Shaping a minibinder against a bacterial LXG domain

The target is the LXG domain of a WXG superfamily protein from Bacillaceae.

Target sequence: MGNLADVEQTASIINNAIRDLPDTFNKNKNEVSQLENEIQDLLHVIEFSSFNAHEGWKLSKQLKKARTKRRTLKNENEQIEPLLSFCKKTRNYLGELDDVIQDIHQVKKNQKNRTYRCRVLEDLQNKF

The starting binder has 77 residues: GIEELEEELEEIFELLVELFYYYEEIEELLEEEEEDGDEDDEDEEELEQLLEIIDDELDELFEEFDEVMEEYEEAAA

The site is mostly helical. It combines nonpolar target residues, including L43, I46, F51, W57 and L63, with a positively charged stretch made of K61, K64, R67, R70, R71 and K74. The acid-rich binder lays two helices against it. All structures and binding outcomes here are computed, and nothing has been measured. Each mutant carries one or more swaps in the binder and is compared with the best design so far, from which it is made.

What happens with E27→R + I53→D + D66→E? Binder E27 forms salt bridges with target R70 and K74, I53 has no steady partner, and D66 hydrogen-bonds to target W57 while pairing with K61.

Result: The mutant is a far poorer predicted binder, with no reliable placement on the target. Arginine may be repelled by the basic stretch, but the three swaps cannot be separated.

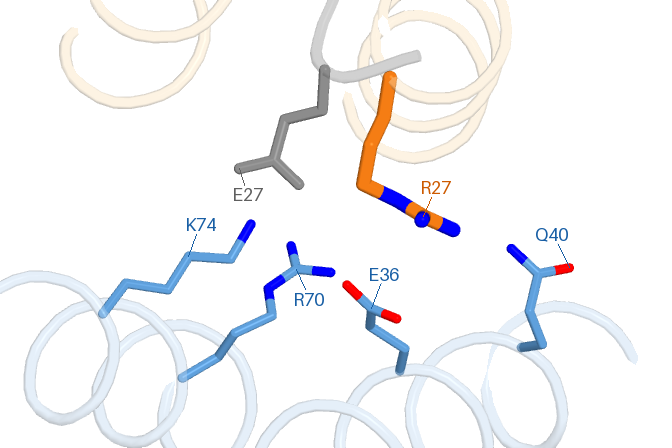
Binder swap E27→R near target E36, Q40, R70 and K74, with the old side chain gray, the new one orange and target residues blue. In every panel, a dashed line is a polar contact in that particular model; the description keeps to bonds found in a majority of the models.

How does V17→L fare? This valine, in the binder's first helix, rests against target I46.

Result: It gives a better predicted binder and is carried forward. L17 still meets I46, and its extra carbon probably improves the fit. Elsewhere, binder F20 and D59 gain contact with target K64 and binder F62 with target K61, while binder F65 leaves target S60.

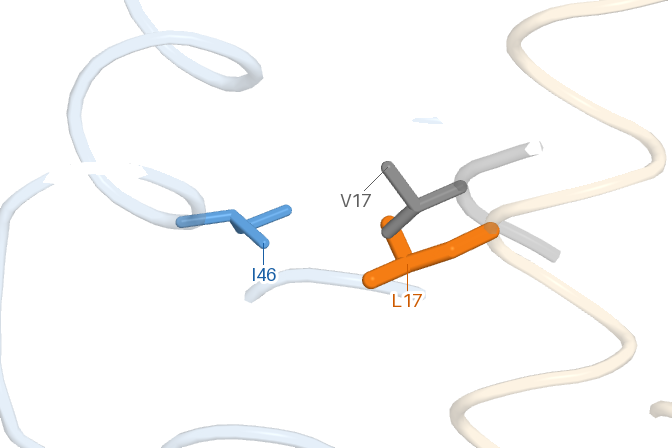
Binder swap V17→L beside target I46.

What about D66→M alone? This second-helix aspartate holds target W57 by a hydrogen bond and K61 by a salt bridge.

Result: A much poorer predicted binder emerges, without a trustworthy pose. Methionine has no charge and accepts hydrogen bonds poorly, so losing those polar links is the likely cause.

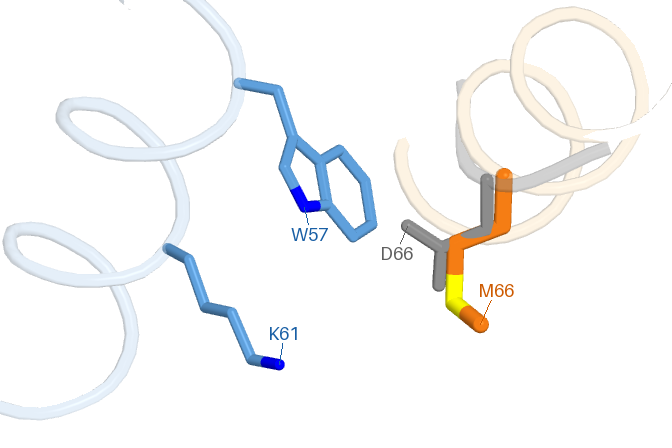
Binder swap D66→M beside target W57 and K61.

What would you expect from L17→Q + E52→W? L17 touches target I46, whereas E52 makes no lasting contact.

Result: This is a far poorer predicted binder, and its position on the target is uncertain. A polar amide plausibly suits I46 less than leucine does, though the tryptophan could also contribute.

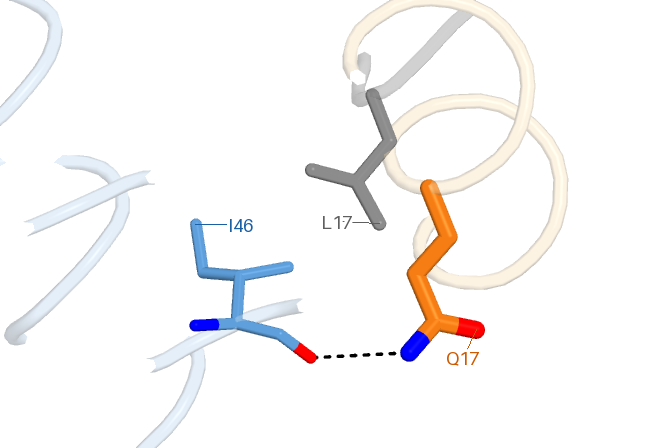
Binder swap L17→Q beside target I46.

Where does Y23→W + D66→V + E73→Q lead? Y23 lies against target R67, D66 engages target W57 and K61, and E73 hydrogen-bonds to target H54.

Result: It leads to a much poorer predicted binder with no dependable pose. Removing the aspartate may be enough to explain this, as the methionine swap suggests, so little can be said about the other two.

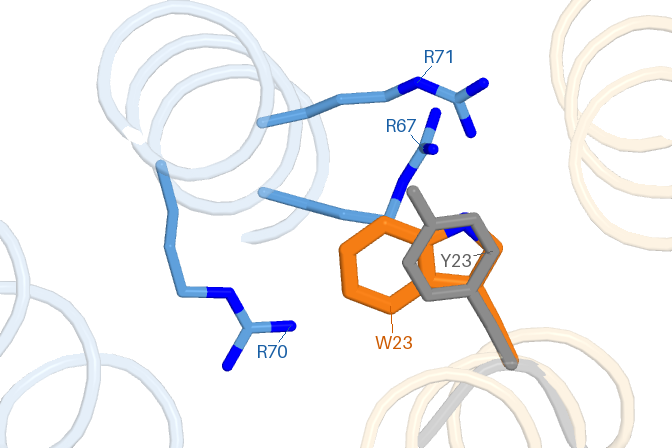
Binder swap Y23→W near target R67, R70 and R71.

How about I12→L + F65→A? I12 has no steady contact, while the ring of F65 leans on target W57.

Result: The mutant is a poorer predicted binder. L12 stays out of the interface and A65 only grazes W57. Binder Y21 gains target E47, but binder Y23 loses target R67. The missing aromatic packing is the likeliest cost.

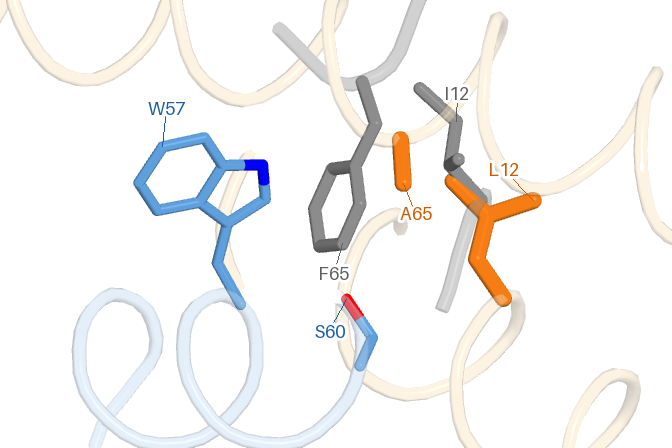
Binder swaps F65→A + I12→L, with target W57 and S60.

What follows from E10→M + E34→R + E48→R? E10 has no regular partner, and E34 and E48, one on each binder helix, both sit near target E78, another acid.

Result: This is a better predicted binder, and all three swaps join L17 in the best design so far. R34 forms salt bridges with target E78 and E81, R48 pairs with E78 despite lying near target R71, and M10 brushes target A53. Binder L9 now packs against A53 too. Turning repulsion into attraction probably helps, although no swap is tested alone.

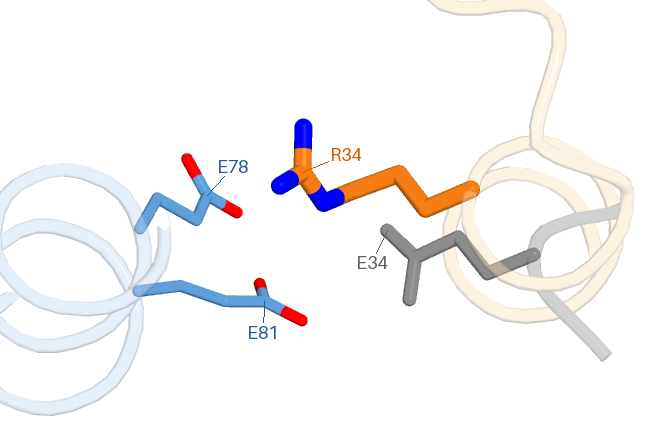
Binder swap E34→R beside target E78 and E81.

What does F20→Q + R34→K + D55→Y do? F20 contacts target S60, L63, K64 and R67, R34 pairs with target E78 and E81, and D55 pairs with target R67.

Result: Predicted binding is about the same, and the swaps are not kept. K34 loses the bridges, but Q20 touches target L43 and L63 and hydrogen-bonds to R67, while Y55 lies along target R67 and R71 and hydrogen-bonds to T68. Gains and losses may cancel.

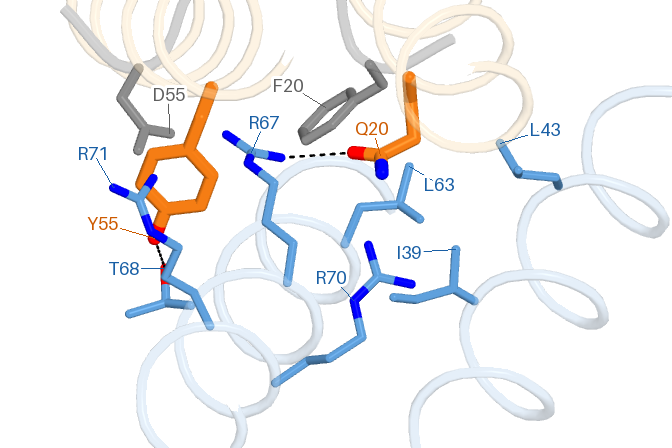
Binder swaps F20→Q + D55→Y among target residues including L43, L63, R67, T68 and R71.

And E27→R + E73→A? At this stage E27 bridges to target R71 and K74, and E73 hydrogen-bonds to target H54.

Result: The pair makes a far poorer predicted binder that finds no convincing placement. Both mutants carrying R27 behave this way, which fits repulsion from the basic stretch, but each also alters another polar contact.

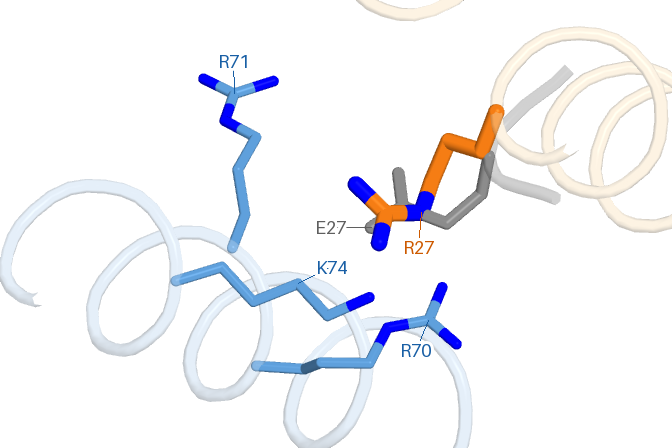
Binder swap E27→R near target R70, R71 and K74.

How does the design respond to R48→M + F62→N + F65→W? R48 pairs with target E78, F62 covers target S60, K61 and K64, and F65 meets target W57.

Result: It becomes a much poorer predicted binder and docks differently. M48 and N62 have no steady contacts, and W65 lands on target I46. Changing so much of the second helix's binding face probably undermines the original arrangement.

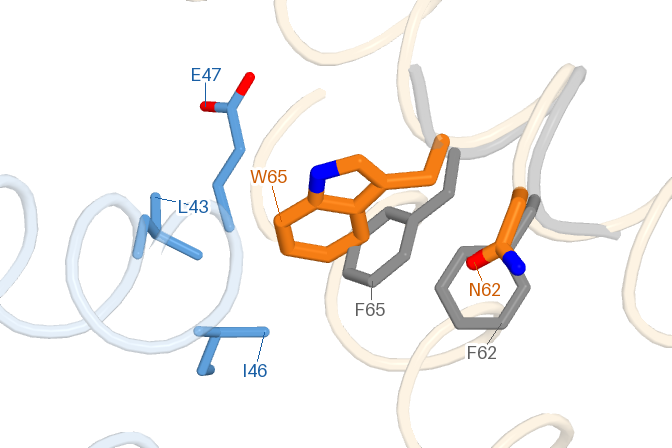
Binder swaps F65→W + F62→N, with the old binder laid onto the new pose, near target L43, I46 and E47.

What is your guess for F62→A + D66→M + E73→N? F62 lies over target S60, K61 and K64, D66 links to target W57 and K61, and E73 to target H54.

Result: No reliable pose appears, and the mutant is a far poorer predicted binder. D66→M did that unaided, so this does not show whether position 62 needs its ring.

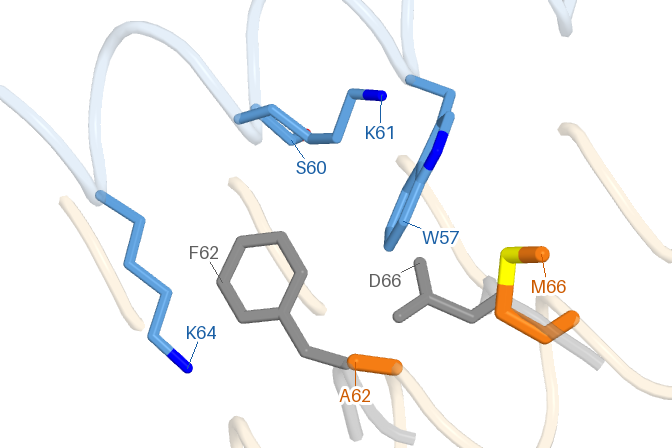
Binder swaps F62→A + D66→M beside target W57, S60, K61 and K64.

What comes of Y21→F + D55→S + E73→K? Y21 rests on target L43, D55 pairs with target R67, and E73 bonds to target H54.

Result: A poorer predicted binder comes of it. F21 keeps L43, but S55 scarcely reaches R67 and K73 only skims target H54 and W57. The weakened polar contacts seem more likely culprits than the missing tyrosine hydroxyl.

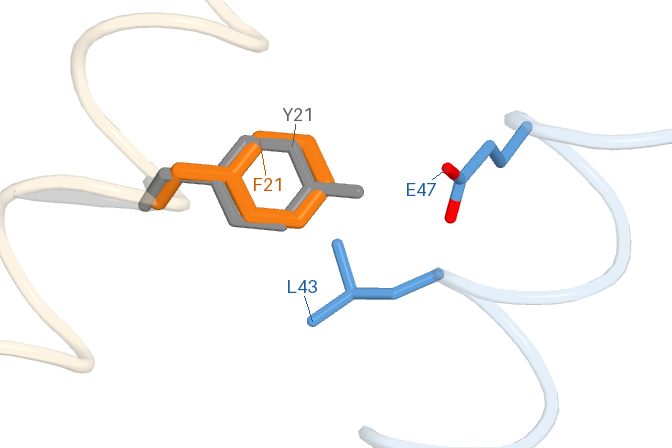
Binder swap Y21→F beside target L43 and E47.

How will E31→D + F62→E turn out? E31 pairs with target K74, and F62 sits against target S60, K61 and K64.

Result: The mutant is a better predicted binder and becomes the best design so far. E62 forms a salt bridge with K61 and still lies along K64. D31 keeps K74, though it is close to the acidic target E36. Binder F20 trades target K64 for I39 and L43, and binder L58 meets target R67. An acid plausibly suits the neighbouring lysines better than a ring does, but the credit belongs to the pair of swaps.

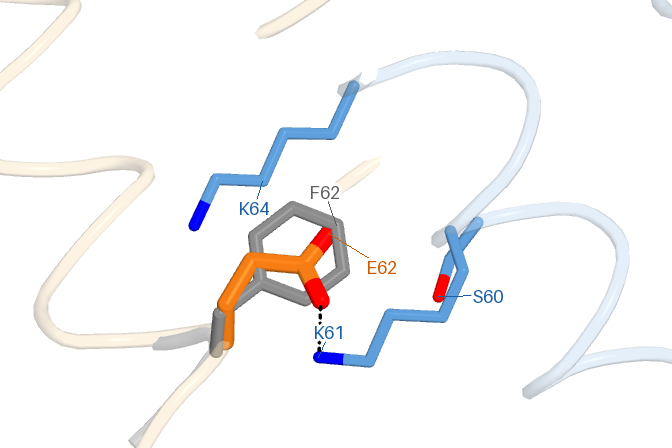
Binder swap F62→E beside target S60, K61 and K64.

What if we make F13→Y + F20→W + E62→F? F13 nestles against target I46, F51, G56 and S60, F20 against target I39, L43, L63 and R67, and E62 engages target K61 and K64.

Result: We get a far poorer predicted binder. Y13 loses S60, W20 exchanges I39 and L43 for I46 and S60, and F62 gives up the salt bridge. Binder F65 also leaves target G56 and S60, hinting that the bulkier rings disturb nearby packing.

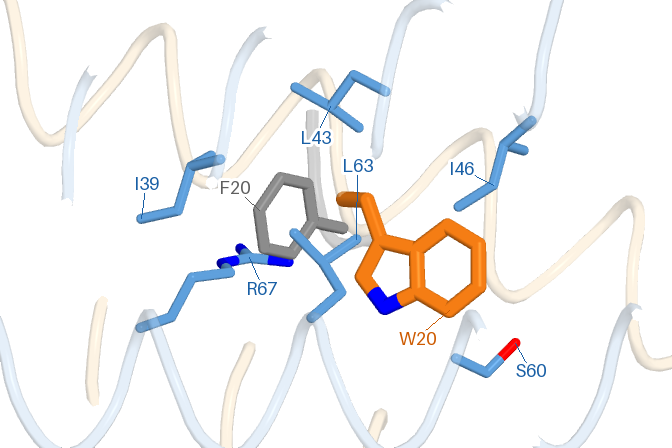
Binder swap F20→W among target I39, L43, I46, S60, L63 and R67.

How does F13→Y + L15→Q + E62→F compare? F13 again starts against target I46, F51, G56 and S60, and E62 against target K61 and K64, while L15 has no steady contact.

Result: It is a poorer predicted binder than the best design so far. Y13 retains only F51 and G56, Q15 finds no partner, and F62 packs without a salt bridge. Either interface swap could be responsible.

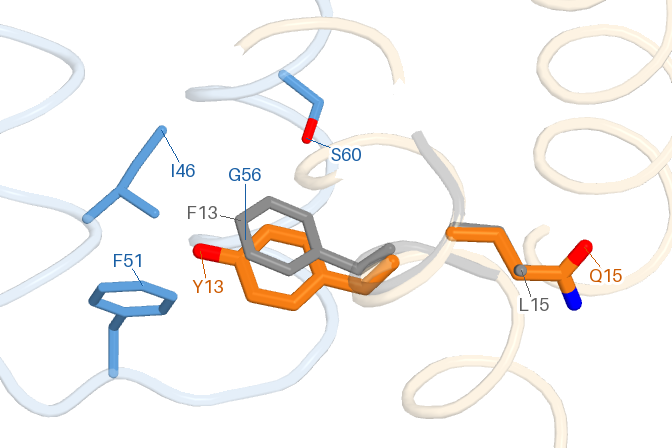
Binder swaps F13→Y + L15→Q, with target I46, F51, G56 and S60.

What does Q49→E bring? This second-helix glutamine has no lasting contact with the target.

Result: Predicted binding is essentially unchanged, so Q49 stays. The glutamate also finds no partner, which probably explains the indifference.

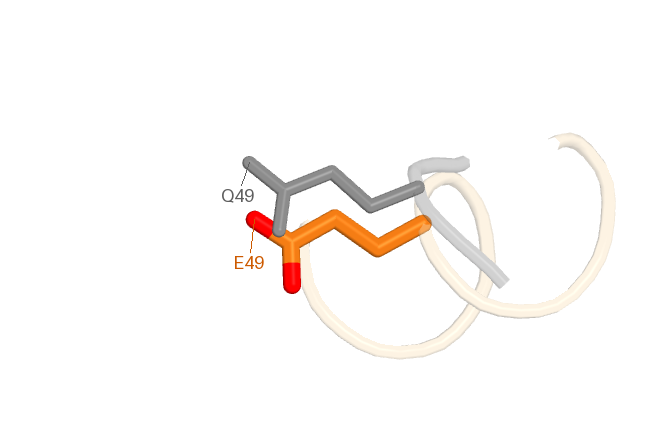
Binder swap Q49→E, with no target residue close enough to draw.

What about F13→Y by itself? The phenylalanine touches target I46, F51, G56 and S60.

Result: One added hydroxyl makes a far poorer predicted binder. Y13 keeps I46, F51 and G56 but loses S60, and binder E73 loses its bond to target H54. This largely nonpolar pocket probably has little room for a polar group. That implicates tyrosine in both earlier mutants that carried it, though the contacts do not explain why one suffered less.

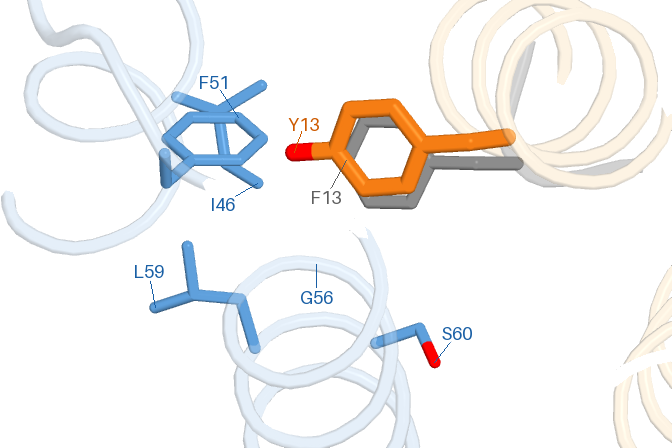
Binder swap F13→Y among target I46, F51, G56, L59 and S60.

What is the effect of E28→A? This first-helix glutamate has no steady partner on the target.

Result: The mutant is about as good a predicted binder as before and is not adopted. Alanine makes no steady contact either, suggesting that the position contributes little.

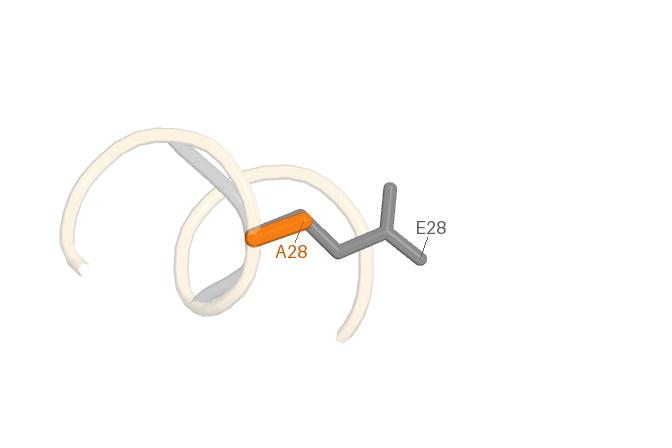
Binder swap E28→A, with no target residue near enough to show.

The overall best design carries E10→M + V17→L + E31→D + E34→R + E48→R + F62→E. It is a far better predicted binder than the start, with a confidently modelled interface.

Final sequence: GIEELEEELMEIFELLLELFYYYEEIEELLDEEREDGDEDDEDEEELRQLLEIIDDELDELEEEFDEVMEEYEEAAA

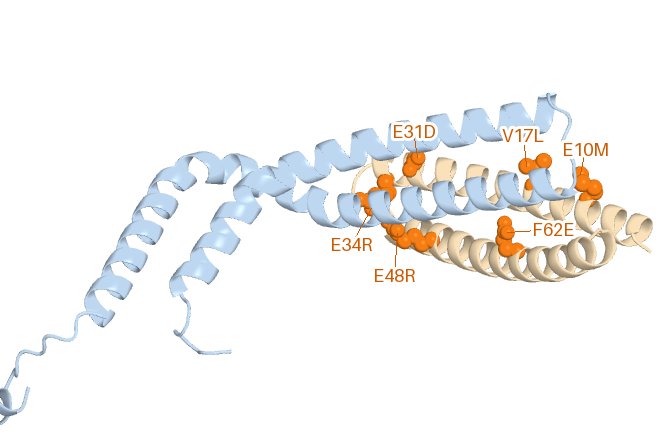
The whole final complex, with the target pale blue, the binder pale orange and side chains that differ from the start as orange spheres.

So what does this target want from a binder? On the first helix, the predictions favor nonpolar packing: phenylalanine at 13 against target I46, F51 and G56, and leucine at 17 against I46. Binder F20 and Y21 extend this surface over target L43, although glutamine at 20 is tolerated in one combination. On the second helix, binder F65 and M69 cover target W57.

Around that core, the predictions favor complementary charges. Binder acids at 24, 27, 31, 55, 59, 62 and 66 face the target's basic stretch, with the clearest evidence for D66, which links target W57 and K61. Binder E73 adds a hydrogen bond to target H54. Where the target turns acidic, at E78 and E81, the favored design offers arginines at 34 and 48.

The predictions argue most directly against tyrosine at binder position 13 and methionine at 66. Combined swaps also caution against other replacements of D66, a positive charge at 27, a polar residue at 17, and giving up F65 or E73. The swaps at 28 and 49, which make no steady contact, leave predicted binding about where it was.